The target is the H protein of the glycine cleavage system, a small lipoyl carrier. The site combines a strand and its neighbouring loops, bearing alanines and acidic side chains, with an adjacent helical surface.

Target sequence: MEENTMSETRYTTDHEWARSEEDGIATIGITEFAQEQLGDIVFVDLPETGSIFDAGEEIAVIESVKAAAELNTPLTGEIVEVNEELADSPELVNESPTDEGWFCKIQMSELSEFDALMDEQQYEDYTSNLE

Starting nanobody: QVQLQESGGGLVQPGGSLRLSCAASLFNLGFFAMSWVRQAPGEGREWVSDIRPLRGRTFYADSVKGRFTIARDNVKNTLYLLMDSLKSDDTAVYYCARLSWVPEIGRRVVPEHWGQGTQVTVSS

A model of the two together, with the target as the first chain:
């Protein structure tokens, strides 16, 4: 029986999630809590594939009926894929924030950054203190 | 009903420092654009600094750039303005504000809710 430890989701206090995939790639998006607080998403501006970012840098812009916000990468690396579906269907961020509503995939160059992020229980505790 | 409460003002000497706080209730301030605005006696309101939602970009008026820092603490639901190298021209009532987003007319952002303000006086 082979153990699969490649898929793990971590979180930030700014409501980004990052899911480790295979080969040091992470998928990035916003949480269920964040999409509820932002309201209906009407536009997403995604980074270019091949762009390189340091952790904490802006990688996307999110516009809702209530606010415009920037998504910052929690992880250092190169953008290897973006969710092209969000150009035509930004509501996927509301409907399926942690699945179909993903934003981009990054090839991590500093793997220890992922391990420093909050796990699911820590994030749930954090958001319970916000309400 | 959104509430904002500023604090931390006071009398300081030129060159001094202050940290202003703005406690928010009934909304999560990290999901809104937030602003500091000031008003000196007999003058109109002057924009000081903005911070965008989430881990958003910060913006500063030229008159305070390099001296003031806007920040927020999502756990305390509190917005801050860290003011260094204060000058007499910084004397004003400082307000924090939640900005509204108006998508129908572009990216115009206007103050929707205001706090009561906190007085900062820079005097030798």
């Amino acid at each position: 029986m082979e153990e699969n430890t490649m898929s793990e989701t971590r979180y930030t206090t700014d409501h980004e999630w990052a899911r480790s995939e295979e080969d040091g790639i992470a998928t990035i998006g916003i949480t269920e809590f964040a999409q509820e607080q932002l309201g209906d998403i009407v536009f997403v501006d995604l980074p270019e594939t091949g762009s390189i970012f340091d952790a904490g840098e802006e990688i996307a812009v999110i516009e809702s009926v209530k606010a415009a916000a920037e998504l910052n990468t929690p992880l250092t690396g190169e953008i290897v894929e973006v969710n092209e579906e969000l150009a035509d269907s930004p509501e996927l961020v509301n409907e399926s924030p942690t699945d179909e509503g993903w934003f981009c995939k990054i090839q991590m160059s500093e793997l220890s950054e992922f391990d420093a992020l909050m796990d699911e229980q820590q994030y749930e505790d954090y958001t319970s203190n916000l309400e | 009903q959104v509430q904002l409460q500023e604090s931390g003002g006071g009398l300081v000497q030129p060159g001094g420092s202050l940290r202003l706080s703005c406690a928010a209730s009934l909304f999560n301030l990290g999901f809104f654009a937030m602003s500091w605005v000031r008003q000196a006696p007999g003058e109109g309101r002057e924009w000081v600094s903005d911070i965008r939602p989430l881990r958003g970009r910060t913006f500063y008026a030229d008159s305070v750039k390099g001296r003031f820092t806007i920040a927020r603490d999502n756990v305390k639901n509190t917005l801050y303005l860290l003011m260094d190298s204060l000058k007499s021209d910084d004397t004003a009532v400082y307000y924090c504000a939640r900005l509204s987003w108006v998508p129908e007319i572009g990216r115009r952002v206007v103050p929707e809710h205001w706090g009561q303000g906190t007085q900062v006086t820079v005097s030798s």

All structures and binding outcomes here come from computation, and none has been measured. Residues are numbered sequentially along each chain, not by an antibody scheme. Each trial is compared with the baseline, the best design up to that point.

## Trial 1: Positions 28 and 55

Binder Asn28, in CDR1, hydrogen-bonds to target Gln37, while Arg55, in CDR2, salt-bridges to target Asp14 and contacts Asn72. What is the combined effect of Asn28 to Tyr and Arg55 to Tyr?

Predicted binding suffers. No reliable pose emerges, and neither substitution can be blamed alone.

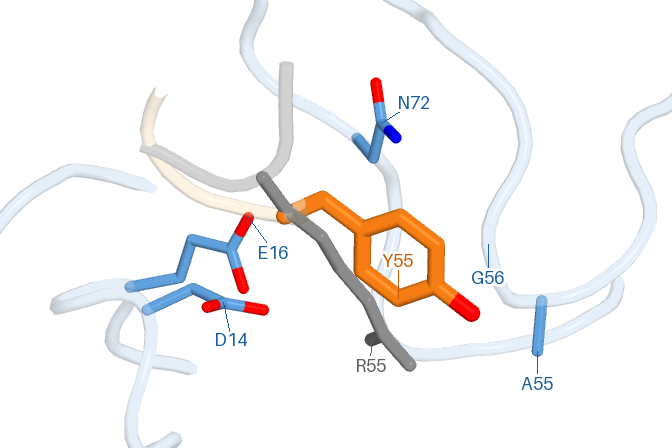
Arg55 to Tyr near target Asp14 and Asn72, with the old side chain gray, the new one orange and target residues blue. These views use one predicted model apiece and draw its polar contacts as dashes; the description keeps to bonds found in a majority of the models.

## Trial 2: Position 55

Would Arg55 to Gly alone, removing the side chain that pairs with target Asp14, change binding?

Yes, predicted binding is far stronger, and Gly55 joins the baseline. Its backbone keeps a hydrogen bond to target Asn72 and adds one to the backbone of Glu70. Binder Leu54 now reaches target Leu38, and binder Arg57 pairs with Glu70. Shedding the long side chain probably lets CDR2 settle against the strand.

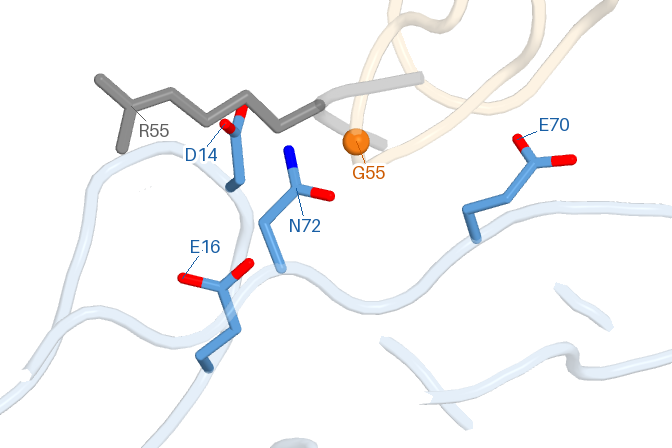
Arg55 to Gly near target Asp14, Glu70 and Asn72.

## Trial 3: Position 54

Binder Leu54 rests against target Leu38 and Ala69. Is complex formation favoured or disfavoured by Leu54 to Asn?

It is strongly disfavoured in the prediction, which finds no dependable pose. A polar amide probably suits these nonpolar neighbours poorly.

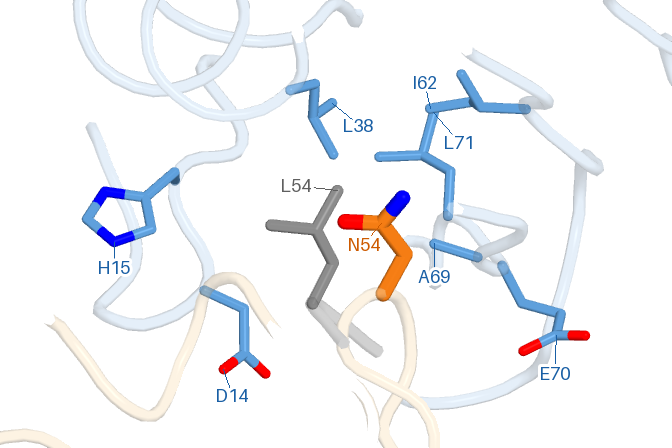
Leu54 to Asn, laid onto the earlier pose, near target Leu38, Ile62 and Ala69.

## Trial 4: Position 101

In CDR3, Trp101 lies along target Lys66, Ala67 and Ala68. How should Trp101 to Tyr rank against the baseline?

It ranks higher in predicted binding and is carried forward. Tyrosine retains those contacts, adds target Val65 and hydrogen-bonds to Glu63. Its smaller ring seems to preserve packing while offering the acid a hydroxyl.

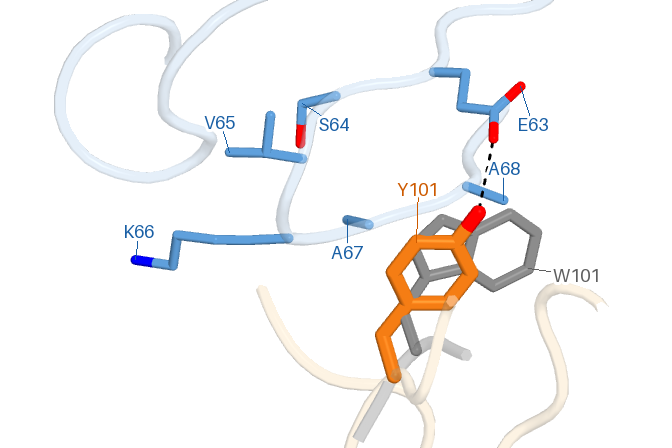
Trp101 to Tyr beside target residues Glu63 through Ala68.

## Trial 5: Position 55

Binder Gly55 hydrogen-bonds through its backbone to target Glu70 and Asn72. Would you expect Gly55 to Lys to destabilise the complex?

Yes, the modelled complex is less stable. Lysine pairs with target Asp14, but the backbone bonds disappear, as do the contacts of binder Leu54 with Leu38 and binder Arg57 with Glu70. As with arginine, the salt bridge apparently cannot repay the lost fit.

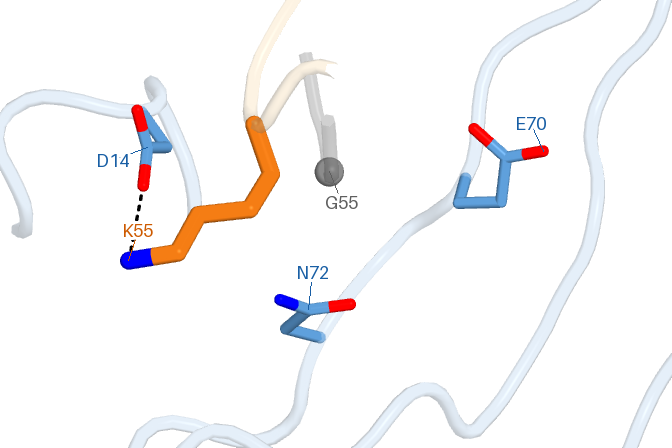
Gly55 to Lys near target Asp14, Glu70 and Asn72.

## Trial 6: Position 54

What does Leu54 to Ile, reshaping the side chain that meets target Leu38 and Ala69, do to the strength of the complex?

It is predicted to weaken it. Isoleucine keeps Ala69 but loses Leu38. It branches nearer the backbone than leucine, suggesting that shape matters here alongside hydrophobicity.

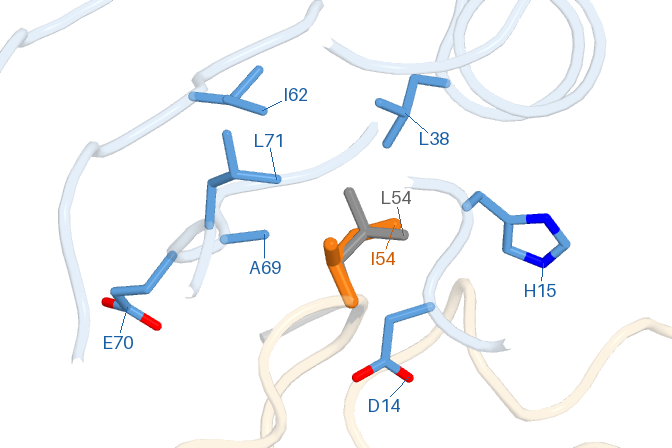
Leu54 to Ile near target Leu38, Ile62 and Ala69.

## Trial 7: Position 52

In CDR2, Arg52 touches target Ala68 and forms a salt bridge with Glu70. How would you characterise the effect of Arg52 to His?

Predicted binding is about the same, so the baseline keeps arginine. Histidine lies against Glu70 and hydrogen-bonds to it. Binder Arg57 gains a backbone hydrogen bond to Glu70, while Tyr101 loses its bond to target Glu63. A hydrogen bond can apparently stand in for this salt bridge.

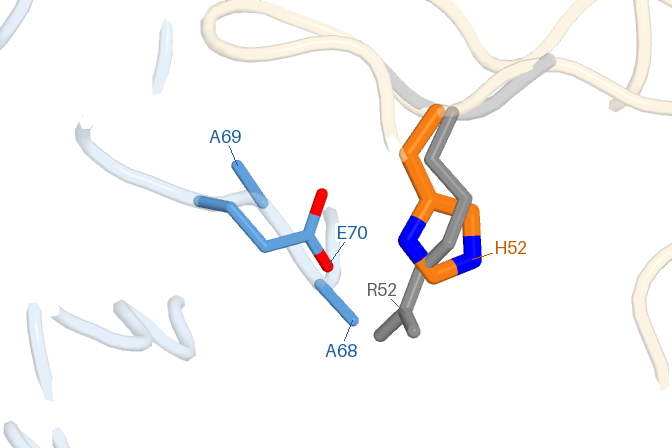
Arg52 to His near target Ala68, Ala69 and Glu70.

## Trial 8: Position 52

Would Arg52 to Gly, deleting the side chain that meets target Ala68 and Glu70, leave the nanobody binding any differently?

Yes, it is predicted to bind far more weakly, with no convincing pose. Losing the Glu70 contact and loosening the loop could both contribute.

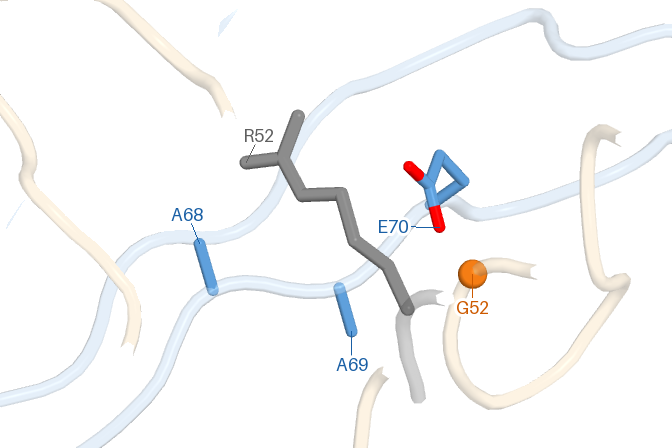
Arg52 to Gly near target Ala68, Ala69 and Glu70.

## Trial 9: Position 52

Does Arg52 to Tyr, replacing the same partner of target Ala68 and Glu70, favour or disfavour complex formation?

The prediction is that it disfavours it. Tyrosine only grazes Glu70. Binder Asn28 loses target Leu130, and framework Asn74 loses its hydrogen bonds to target Thr13 and Asp14. This ring may be too bulky to sit as histidine does.

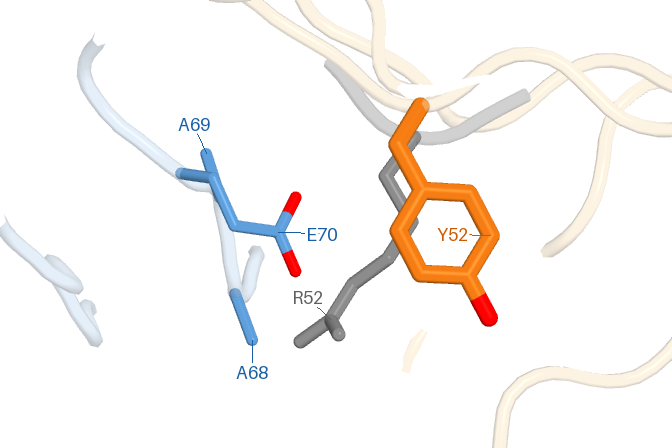
Arg52 to Tyr near target Ala68, Ala69 and Glu70.

## Trial 10: Position 31

In CDR1, Phe31 nestles among target His15, Phe33, Ala34 and Gln37. Where should Phe31 to Tyr rank relative to the baseline?

It falls far below in predicted binding and cannot be placed reliably. The pocket probably lacks room or a polar partner for the added hydroxyl.

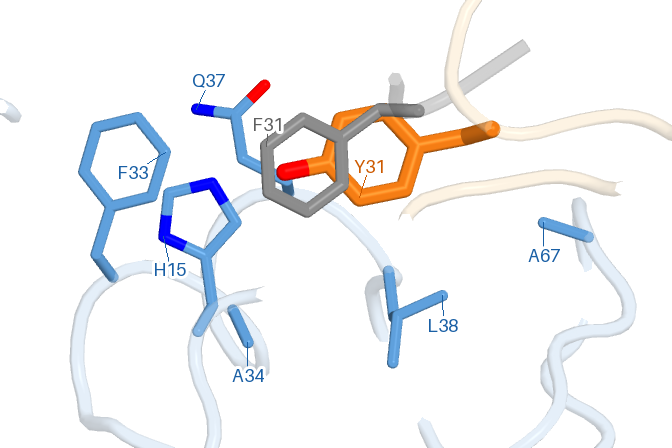
Phe31 to Tyr among target His15, Phe33, Ala34 and Gln37.

## Trial 11: Position 28

Binder Asn28 now rests on target Leu130. Should Asn28 to Pro destabilise the complex?

No, computed stability stays about the same, and asparagine remains. Proline also touches Leu130, suggesting that the amide is dispensable.

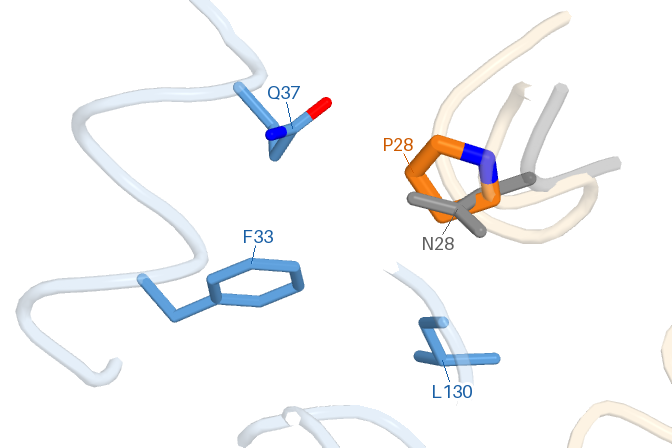
Asn28 to Pro near target Phe33, Gln37 and Leu130.

## Trial 12: Positions 31 and 57

Binder Phe31 fills the pocket beside target His15, and binder Arg57 salt-bridges to target Glu58 and Glu70. What do Phe31 to Asn and Arg57 to Asn together do to the complex?

They weaken it greatly in the prediction, leaving no trustworthy pose. An aromatic ring and a positive charge vanish together, so their costs cannot be separated.

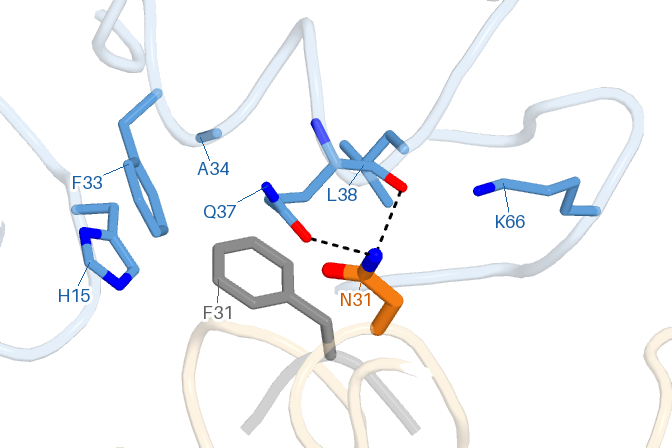
Phe31 to Asn among target His15, Phe33, Ala34 and Gln37.

## Trial 13: Positions 52 and 108

Binder Arg52 contacts target Ala68 and Glu70, whereas Arg108, in CDR3, has no lasting target partner. What is the effect of Arg52 to His with Arg108 to Trp?

Predicted binding improves greatly, and both substitutions enter the baseline. His52 again touches and hydrogen-bonds to Glu70. Trp108 covers target Ala67 and hydrogen-bonds to the Ala68 backbone, although binder Arg107 loses a salt bridge to target Glu63.

Since His52 alone is neutral on this baseline, Trp108 probably supplies the gain, though the two may cooperate. Its indole offers a broad face for an alanine methyl and an NH for a backbone carbonyl.

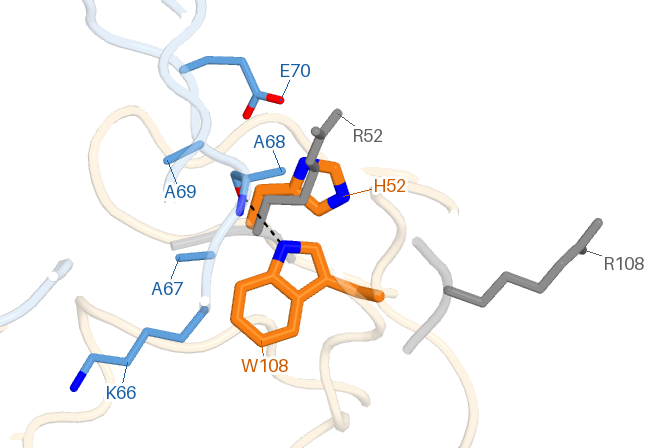
Arg52 to His and Arg108 to Trp beside target Ala67, Ala68 and Glu70.

## Trial 14: Position 31

Binder Phe31 now contacts target Leu38 as well as His15, Phe33, Ala34 and Gln37. Would Phe31 to Arg alter binding?

Yes, predicted binding is far weaker, and no clear pose results. A flexible, charged side chain is probably costly to bury in this largely nonpolar pocket.

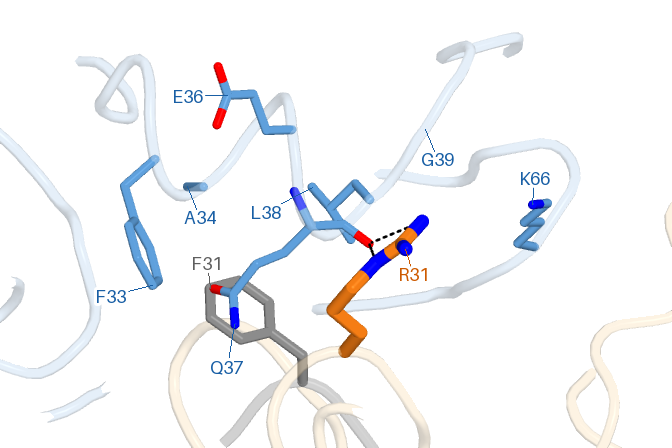
Phe31 to Arg near target Phe33, Ala34, Gln37 and Leu38.

## Trial 15: Position 103

In CDR3, Pro103 just brushes target Val65. Is complex formation favoured or disfavoured by Pro103 to Tyr?

Neither, according to the prediction, so proline stays. Tyrosine reaches target Val42, Glu63 and Val65. Meanwhile, framework Arg72 loses its salt bridge to target Asp14, and framework Asn74 trades a hydrogen bond to target Thr13 for one to Tyr126. The gains and losses may cancel.

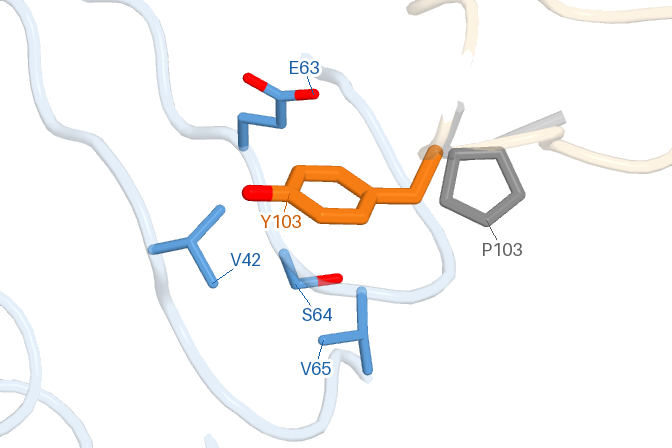
Pro103 to Tyr near target Val42, Glu63 and Val65.

## Trial 16: Position 55

Binder Gly55 still makes its backbone bonds to target Glu70 and Asn72. How should Gly55 to Asn rank?

It is level with the baseline in predicted binding, and glycine is retained. Asparagine preserves the Glu70 backbone bond, hydrogen-bonds to Asn72 and lies along both residues and target Leu71. Binder Trp108 gains packing against target Ala68. These contacts may offset binder Leu54 leaving Leu38 and binder Arg57 leaving Glu70. The position therefore seems to need the backbone pairing more than glycine itself.

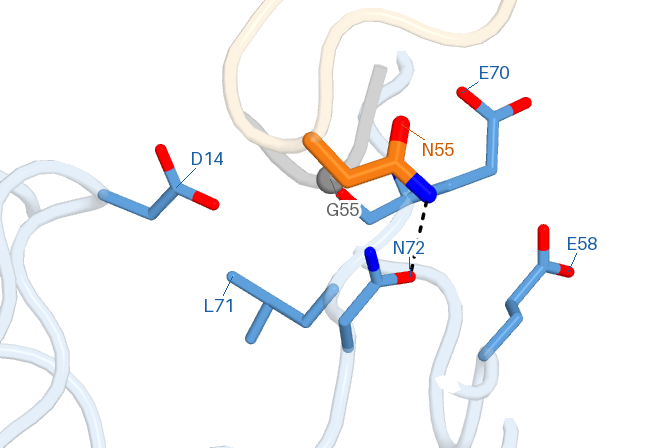
Gly55 to Asn near target Glu70, Leu71 and Asn72.

## Trial 17: Positions 28 and 54

Binder Asn28 skims target Phe33, Gln37 and Leu130, while binder Leu54 sits against Leu38 and Ala69. Would you expect Asn28 to Ile with Leu54 to Lys to destabilise the complex?

Yes, the modelled complex is much less stable, and the pose shifts. Ile28 meets target His15, Phe33 and Gln37, while Lys54 pairs with target Glu16 and bonds to the Glu70 backbone. Despite other new contacts, binder Phe31 loses target Phe33, and binder His52 loses Glu70. Either substitution could drive this rearrangement.

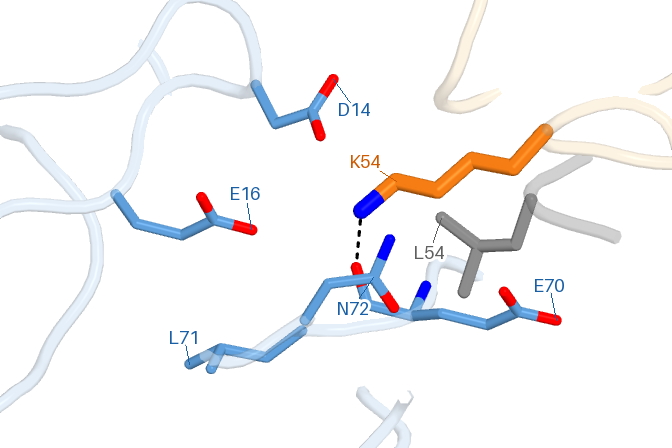
Leu54 to Lys near target Glu16 and Glu70, with the old binder laid onto the new pose.

## The design and the site

The best design of the series carries Arg52 to His, Arg55 to Gly, Trp101 to Tyr and Arg108 to Trp. It ranks far above the start in predicted binding, with a confidently modelled interface.

Final sequence: QVQLQESGGGLVQPGGSLRLSCAASLFNLGFFAMSWVRQAPGEGREWVSDIHPLGGRTFYADSVKGRFTIARDNVKNTLYLLMDSLKSDDTAVYYCARLSYVPEIGRWVVPEHWGQGTQVTVSS

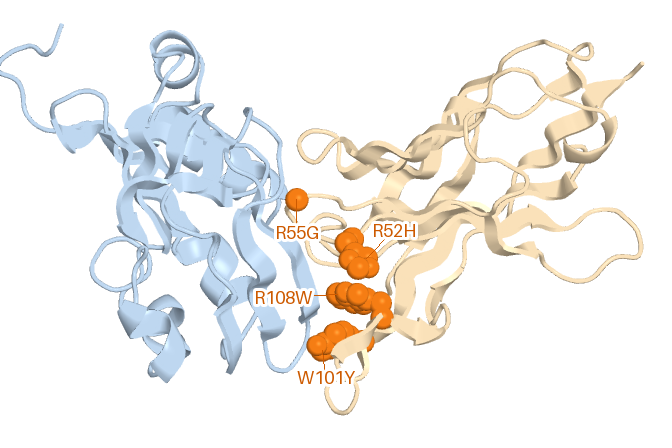
The whole final complex, with the target pale blue, the binder pale orange and side chains that differ from the start as orange spheres.

The predictions favour closely fitting nonpolar side chains on the binder: phenylalanine at 31, between target His15 and the helix, and leucine at 54, against target Leu38 and Ala69. Around target Glu70, they favour histidine or arginine at 52 and a residue at 55 that permits backbone pairing, either glycine or asparagine. In CDR3, tyrosine at 101 and tryptophan at 108 cover target Lys66 through Ala68. Binder Pro53, Arg57, Arg72, Asn74 and Val75 complete the interface, though none is tested alone.

The substitutions to avoid, on these predictions, are tyrosine or arginine at 31, glycine or tyrosine at 52, asparagine or isoleucine at 54, and long positive side chains at 55, even when they offer a salt bridge.